# Side-chain swaps in a minibinder for an XdhC family protein

The target is an XdhC family protein from an Acidobacteriota bacterium.

Target sequence: MSLLTHTEIFQEIERSRLENRKVAVATIVTTAGSTPQRTGAKLVVYEDGRMLGTVGGGCVEADVWAEARQALSENRSRLCRFTLRDDPDVPPDEEGMICGGEMEVFIEVWGGKA

Starting binder: PDELERVYGEDGFGDLSAREARTYLSEARERLREADDPSPFANPKAQRTARRYAEIFIRSLERLA

Folding the sequences together gives this model.
């Protein structure tokens, strides 16, 4: 699975402007601990819910997708933090156990009005 | 802080024509100007991030145009 390039992102932004519709671009900008993808990974989310790219799959990608849909609905860019803890019964203060990583994802709305 | 420059400075512009770079530069400059208004952002950190991204894109695209 290839990461989206800046060129591909701008091509989608240009297409959305020409078609008078919005897209959200979610970019992993910071990671800590174990994450399924690295900084620079991007996910494009369209108004109809389709996706292009990935930020790691699984539950976290569904959460990022949901935040991107909300950003589109509100026409507001946002910076969101996601914790990748897959075992909800583990107390949050048990360092060094089965702990997932964290990632900060910048979700930027393009093509919408201010 | 340096990760923002790594994320946006290292990736993906190698195949742009000069015309494409000018088009995308115009878009990036519009986004920088829009980042002066806090209302399209959920919080000040998101606003600062958007400004920083636009600045990095502008620098990268100016080198390519």
């Amino acid at each position: 699975m290839s990461l989206l390039t800046h060129t591909e992102i701008f091509q989608e932004i240009e297409r959305s402007r020409l078609e008078n519709r919005k897209v959200a671009v979610a970019t992993i900008v910071t990671t800590a601990g174990s994450t399924p993808q690295r900084t620079g990974a991007k996910l494009v989310v369209y108004e109809d819910g389709r996706m292009l790219g990935t930020v790691g799959g699984g539950c976290v990608e569904a959460d990022v997708w949901a935040e991107a849909r909300q950003a589109l609905s509100e026409n507001r860019s946002r910076l969101c933090r996601f914790t990748l803890r897959d075992d909800p019964d583990v107390p949050p203060d048990e360092e060094g156990m089965i702990c997932g990583g964290e990632m900060e994802v910048f979700i930027e709305v393009w093509g919408g009005k201010a | 802080p340096d990760e923002l420059e790594r994320v946006y400075g290292e990736d993906g512009f190698g195949d742009l024509s000069a015309r494409e770079a000018r088009t995308y530069l115009s878009e990036a400059r519009e986004r920088l100007r829009e980042a002066d208004d806090p209302s399209p952002f959920a919080n000040p950190k998101a606003q600062r991030t958007a400004r920083r991204y636009a600045e990095i894109f502008i620098r990268s695209l100016e080198r390519l145009a």

Every structure and every effect on binding described here is a computed prediction, not a measurement.

## 1. p.Pro40Arg

The binder's loop residue Pro40 makes a backbone hydrogen bond with target Ser77. Does p.Pro40Arg help or harm binding?

It helps, by prediction, and becomes the reference: the best design so far, on which further swaps build. Arg40 keeps that bond and adds hydrogen bonds to target Asn75, probably profiting from donor groups that proline lacks.

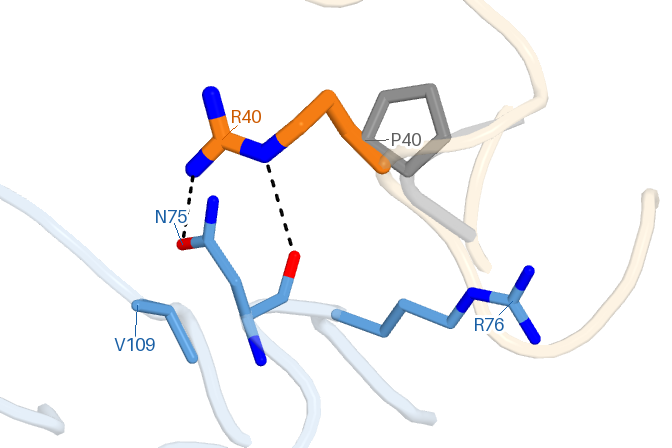
The p.Pro40Arg swap, old side chain gray and new orange, with target Asn75, Arg76 and Val109 in blue. Each close-up shows one of several predicted models, with close polar atoms joined by dashes; a bond that most other predictions lack is treated as absent in the text.

## 2. p.Lys45Gly

In binder helix 3, Lys45 touches target Leu79 and pairs with Glu104, close to the positive Arg81. How does p.Lys45Gly affect binding?

Predicted binding hardly moves, so the reference stays. Glycine only grazes Leu79; losing the salt bridge may be offset by removing the repulsion.

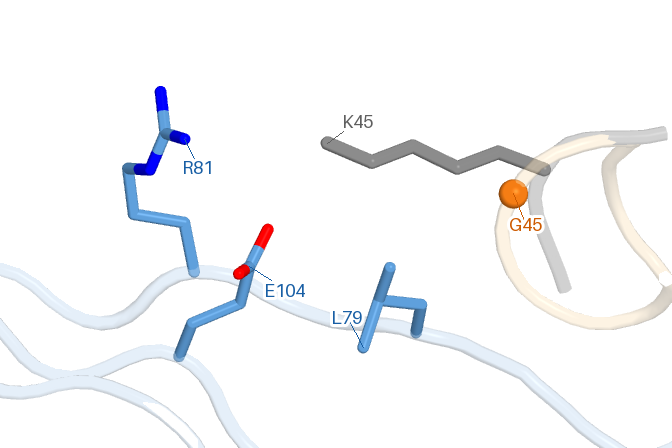
The p.Lys45Gly swap beside target Leu79, Arg81 and Glu104.

## 3. p.Arg31Gln

Arg31, in binder helix 2, forms a salt bridge with target Glu108, bonds to Val109's backbone and rests on Trp110. Would p.Arg31Gln be preferred over the reference?

Yes, it is predicted to bind better and is kept. Gln31 retains all three partners, now hydrogen bonding to Glu108 and lying against it. The shorter amide may fit more snugly.

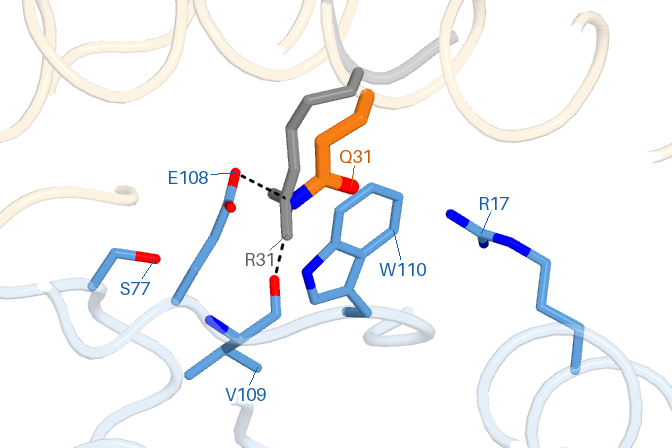
The p.Arg31Gln swap with target Glu108, Val109 and Trp110.

## 4. p.Phe13Tyr

The binder's loop residue Phe13 nestles against target His6 and Phe10, its backbone bonding to Thr7. Is p.Phe13Tyr helpful or harmful?

Very harmful in the prediction, so Phe13 stays. The binder cannot be placed reliably; perhaps the site has no room for an added hydroxyl.

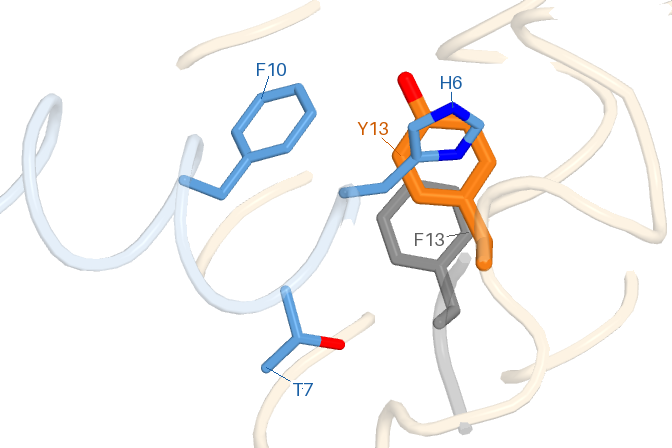
The p.Phe13Tyr variant overlaid on the reference pose, with target His6, Thr7 and Phe10.

## 5. p.Phe41Pro and p.Ala50Leu

The binder's loop residue Phe41 touches target Ser77, while its Ala50, in helix 3, meets target Phe106. What do p.Phe41Pro and p.Ala50Leu do to binding?

Computed binding falls sharply, and neither is kept. No dependable complex emerges. Proline might distort the loop or leucine might crowd Phe106, but their effects cannot be separated.

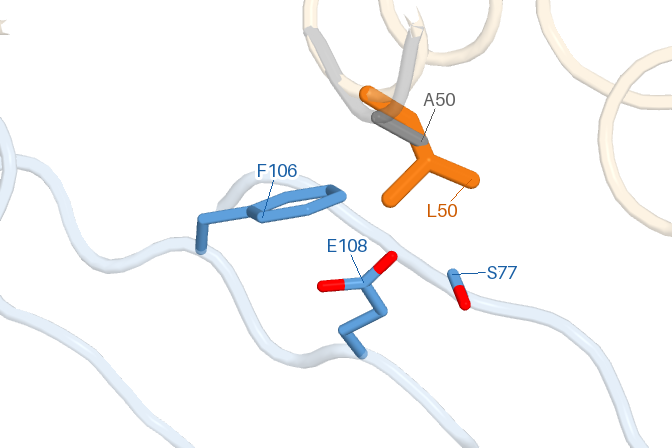
The p.Ala50Leu swap overlaid on the reference pose, near target Ser77, Phe106 and Glu108.

## 6. p.Phe13Thr

Would p.Phe13Thr, removing the binder ring that meets target His6 and Phe10, beat the reference?

No, the reference is expected to bind far better. Thr13 only brushes His6, and nearby backbone bonds to that histidine rearrange. Binder Leu16 now reaches Phe10, but apparently cannot replace the ring's broad surface.

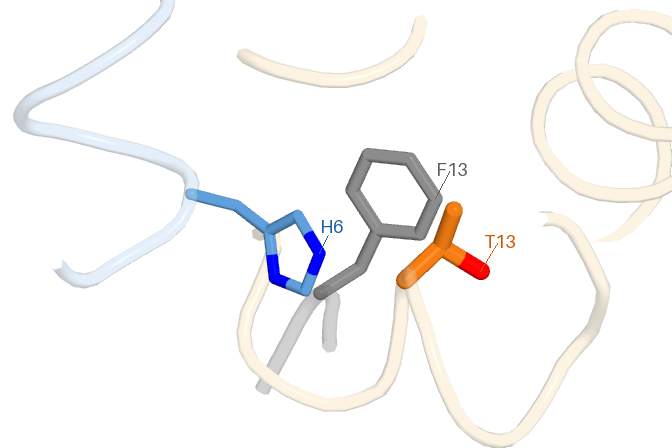
The p.Phe13Thr swap near target His6, with the old binder overlaid on the new pose.

## 7. p.Phe13Leu

Does p.Phe13Leu, offering target His6 and Phe10 an aliphatic side chain instead of the binder's ring, help or harm?

It greatly harms modelled binding and is dropped. The binder's placement is uncertain, but the result suggests that hydrophobicity alone is insufficient here.

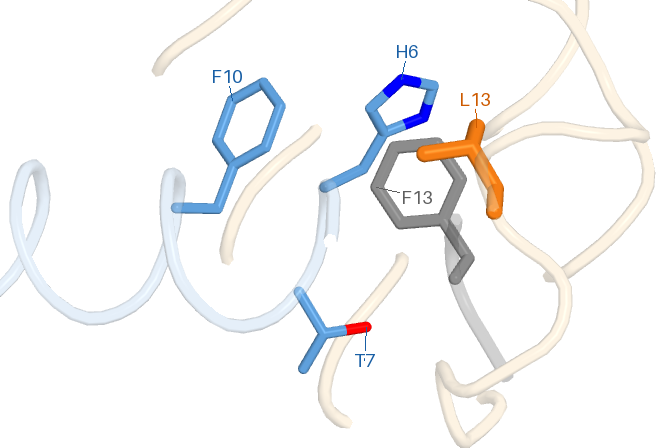
The p.Phe13Leu variant overlaid on the reference pose, with target His6, Thr7 and Phe10.

## 8. p.Tyr8Trp

Tyr8, in binder helix 1, lies against target Thr27. How does binding respond to p.Tyr8Trp?

Little changes in the prediction, and tyrosine stays. Trp8 also covers Thr27, so either aromatic seems adequate.

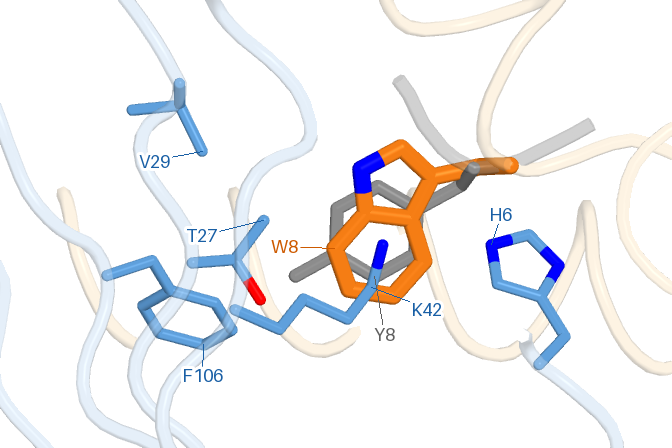
The p.Tyr8Trp swap with target His6, Thr27 and Val29.

## 9. p.Phe57Trp

Phe57, in binder helix 3, contacts target His6 and Phe10. Is p.Phe57Trp preferable to the reference?

No, neither is predicted to bind better, so the reference stands. Trp57 additionally reaches target Lys42 and Trp110, and binder helix 1 gains contacts too. More contacts need not mean a better design.

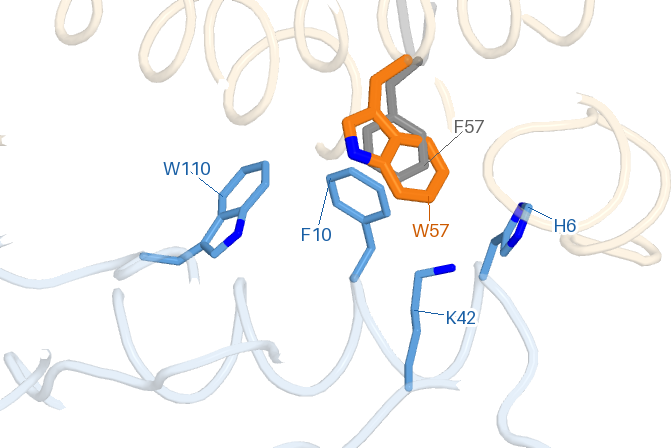
The p.Phe57Trp swap among target His6, Phe10, Lys42 and Trp110.

## 10. p.Phe13Gln and p.Glu30Asp

Binder Phe13 sits against target His6 and Phe10, while Glu30, in binder helix 2, skims target Arg17. Do p.Phe13Gln and p.Glu30Asp help or harm?

Together they severely harm predicted binding and are discarded. No trustworthy arrangement results. The earlier Phe13 swaps make the lost ring a likely cause, though Asp30 may contribute.

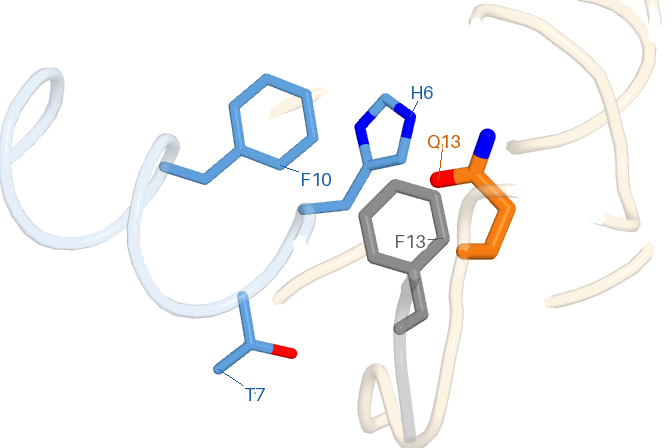
The p.Phe13Gln swap with target His6, Thr7 and Phe10.

## 11. p.Ala46Met

Ala46, in binder helix 3, tucks against target Arg78. How is binding affected by p.Ala46Met?

Very negatively, as modelled, so alanine remains. There is no reliable complex to inspect, but methionine may be too long for this close approach.

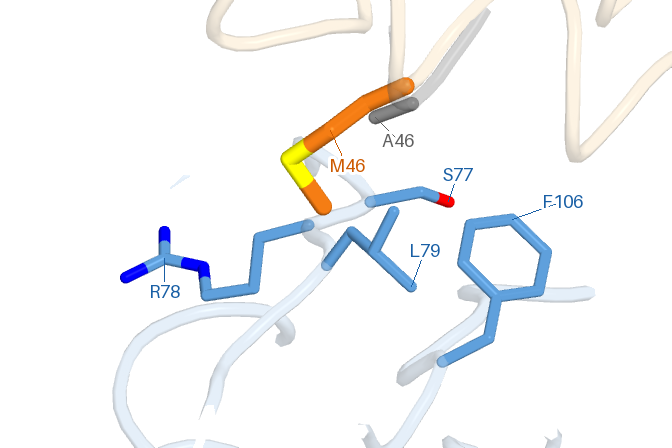
The p.Ala46Met variant overlaid on the reference pose, with target Ser77, Arg78, Leu79 and Phe106.

## 12. p.Phe13Lys

Would p.Phe13Lys, putting a charge where the binder's ring meets target His6 and Phe10, engage the target better?

No, the reference keeps a large predicted advantage. The variant finds no convincing position, plausibly because a flexible, charged chain suits this aromatic patch poorly.

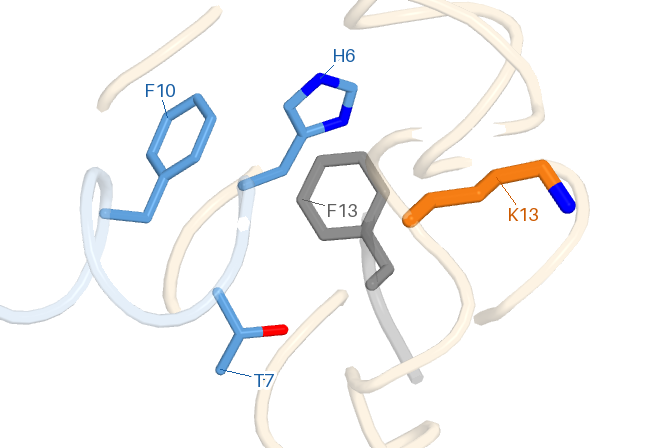
The p.Phe13Lys variant overlaid on the reference pose, with target His6, Thr7 and Phe10.

## 13. p.Glu34Arg

Glu34, in binder helix 2, has no lasting contact with the target. Does p.Glu34Arg help or hurt?

It helps computed binding and joins the reference. Arg34 hydrogen bonds to target Gly111's backbone, while binder Arg40 lets go of target Asn75. Arginine's reach and ability to donate hydrogen bonds may explain the net gain.

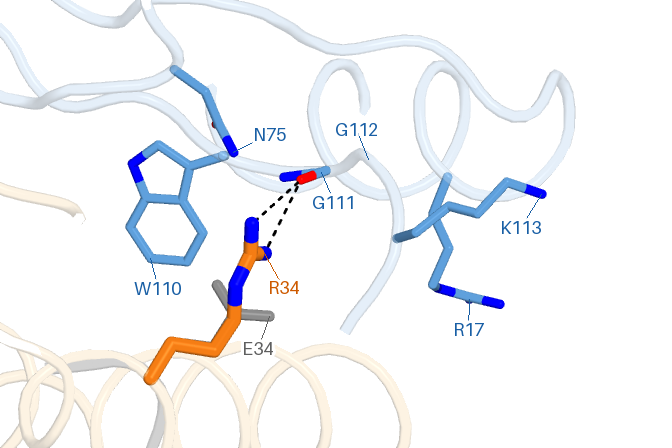
The p.Glu34Arg swap near target Asn75, Trp110 and Gly111.

## 14. p.Phe41Tyr and p.Phe57Gln

Binder Phe41 rests on target Ser77, and binder Phe57 on target His6, Phe10 and Trp110. What happens to binding with p.Phe41Tyr and p.Phe57Gln?

Essentially nothing, by prediction, and neither is adopted. Tyr41 still meets Ser77, whereas Gln57 scarcely reaches Phe10 and Trp110. The ring at 57 seems dispensable, unless Tyr41 compensates.

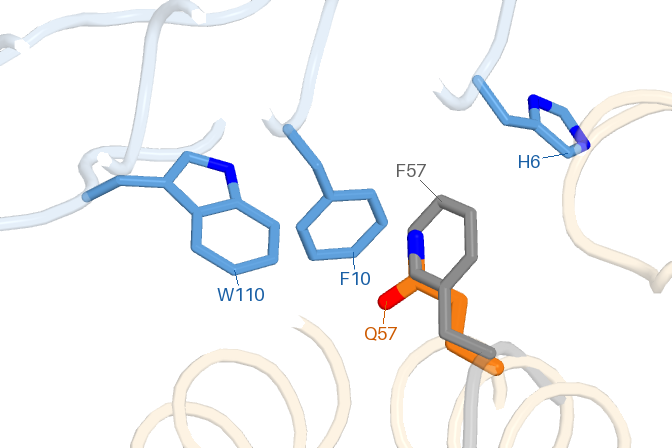
The p.Phe57Gln swap with target His6, Phe10 and Trp110.

## 15. p.Glu27Leu and p.Asn43Ser

Glu27, in binder helix 2, touches target Phe10 and Ile13 and pairs with Arg17; the binder's loop residue Asn43 has no steady target partner. Would p.Glu27Leu with p.Asn43Ser be preferred?

Yes, the pair is expected to bind better, and both carry forward. Leu27 lies against target Phe10, Ile13, Glu14 and Arg17. Binder Glu30 takes over the salt bridge, and binder Arg34 shifts from target Gly111 to Asn75. Leucine plausibly suits this partly nonpolar helix face. Ser43 makes no lasting contact, but its contribution is not isolated.

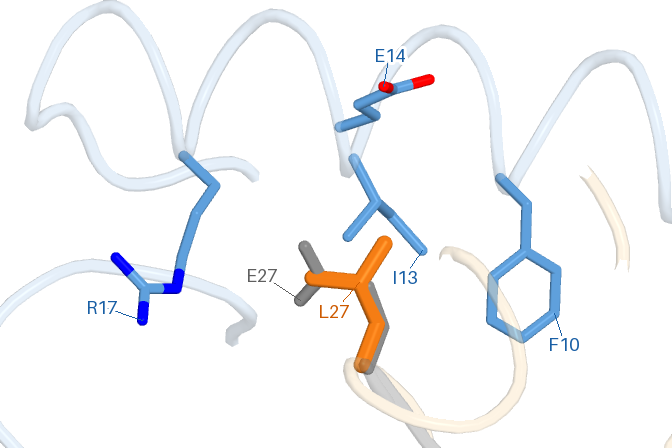
The p.Glu27Leu swap against target Phe10, Ile13, Glu14 and Arg17.

## 16. p.Tyr24Leu

Tyr24, in binder helix 2, leans on target Phe10. Is p.Tyr24Leu a help or a hindrance?

A major hindrance to predicted binding, so tyrosine stays. Leu24 still touches Phe10, but binder Glu30 loses its salt bridge and binder Arg34 moves from target Asn75 to Gly111 and Gly112. An aromatic ring may matter, though the contacts do not clearly explain so large a loss.

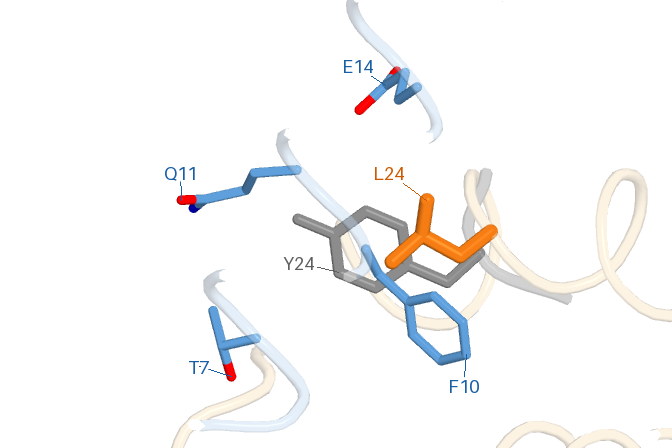
The p.Tyr24Leu swap with target Thr7, Phe10, Gln11 and Glu14.

## 17. p.Tyr53Val

Tyr53, in binder helix 3, covers the target's strand residues Val29 and Phe106. How does p.Tyr53Val affect binding?

Very positively in the prediction, making this design the reference. Val53 keeps the Phe106 contact, and binder Tyr8 picks up Val29. The smaller side chain may let the binder settle better against the strands.

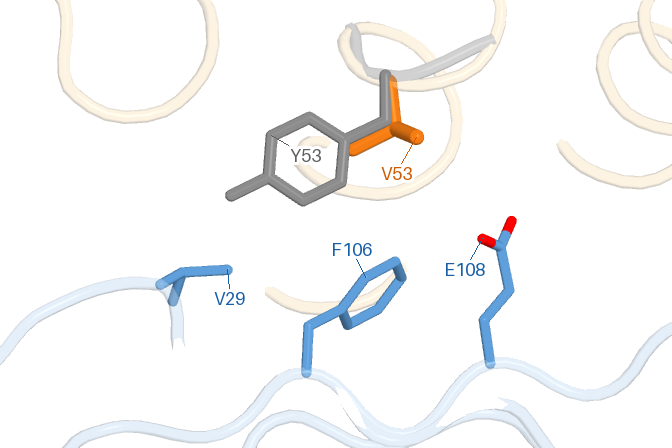
The p.Tyr53Val swap beside target Val29, Phe106 and Glu108.

## 18. p.Leu16Phe

The binder's loop residue Leu16 sits against target Thr7. Would p.Leu16Phe be favored over the reference?

No, their modelled binding is similar, and leucine stays. Phe16 only skims Thr7, and binder Leu27 loses contact with target Arg17, so the extra bulk apparently offers nothing.

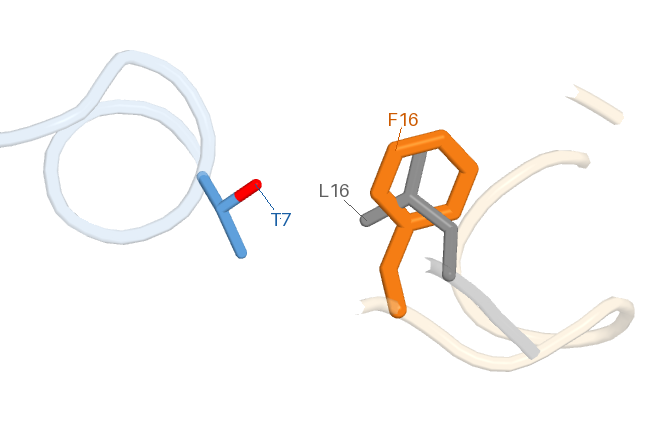
The p.Leu16Phe swap beside target Thr7.

## What does this target want from a binder?

Design 17 is the best overall, predicted to bind far better than the start, in a confidently modelled complex. It carries p.Glu27Leu, p.Arg31Gln, p.Glu34Arg, p.Pro40Arg, p.Asn43Ser and p.Tyr53Val.

Final binder: PDELERVYGEDGFGDLSAREARTYLSLAREQLRRADDPSRFASPKAQRTARRVAEIFIRSLERLA

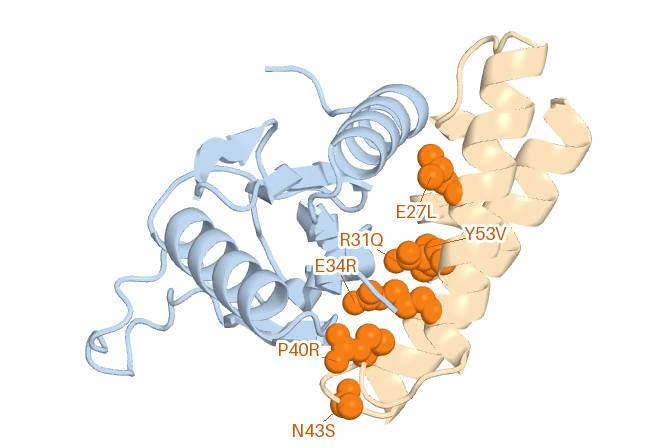
The whole final complex, target pale blue and binder pale orange, with side chains that differ from the start as orange spheres.

Against the target helix bearing His6 and Phe10, the predictions favor aromatic and nonpolar binder residues: Phe13, Tyr24 and, tested only alongside Ser43, Leu27. Over target Arg78 and Phe106, they favor the binder's compact Ala46 and Val53, and possibly Ala50.

Around target Asn75, Ser77 and Glu108, they favor hydrogen bonding from binder Gln31, Arg34 and Arg40, with both arginines reaching Asn75 in the final model. Binder positions 8, 16, 45 and 57 appear more forgiving of the swaps tried.

The predictions argue against replacing binder Phe13, even with tyrosine, against trading Tyr24 for leucine, against a long side chain at 46, and against combining Pro41 with Leu50.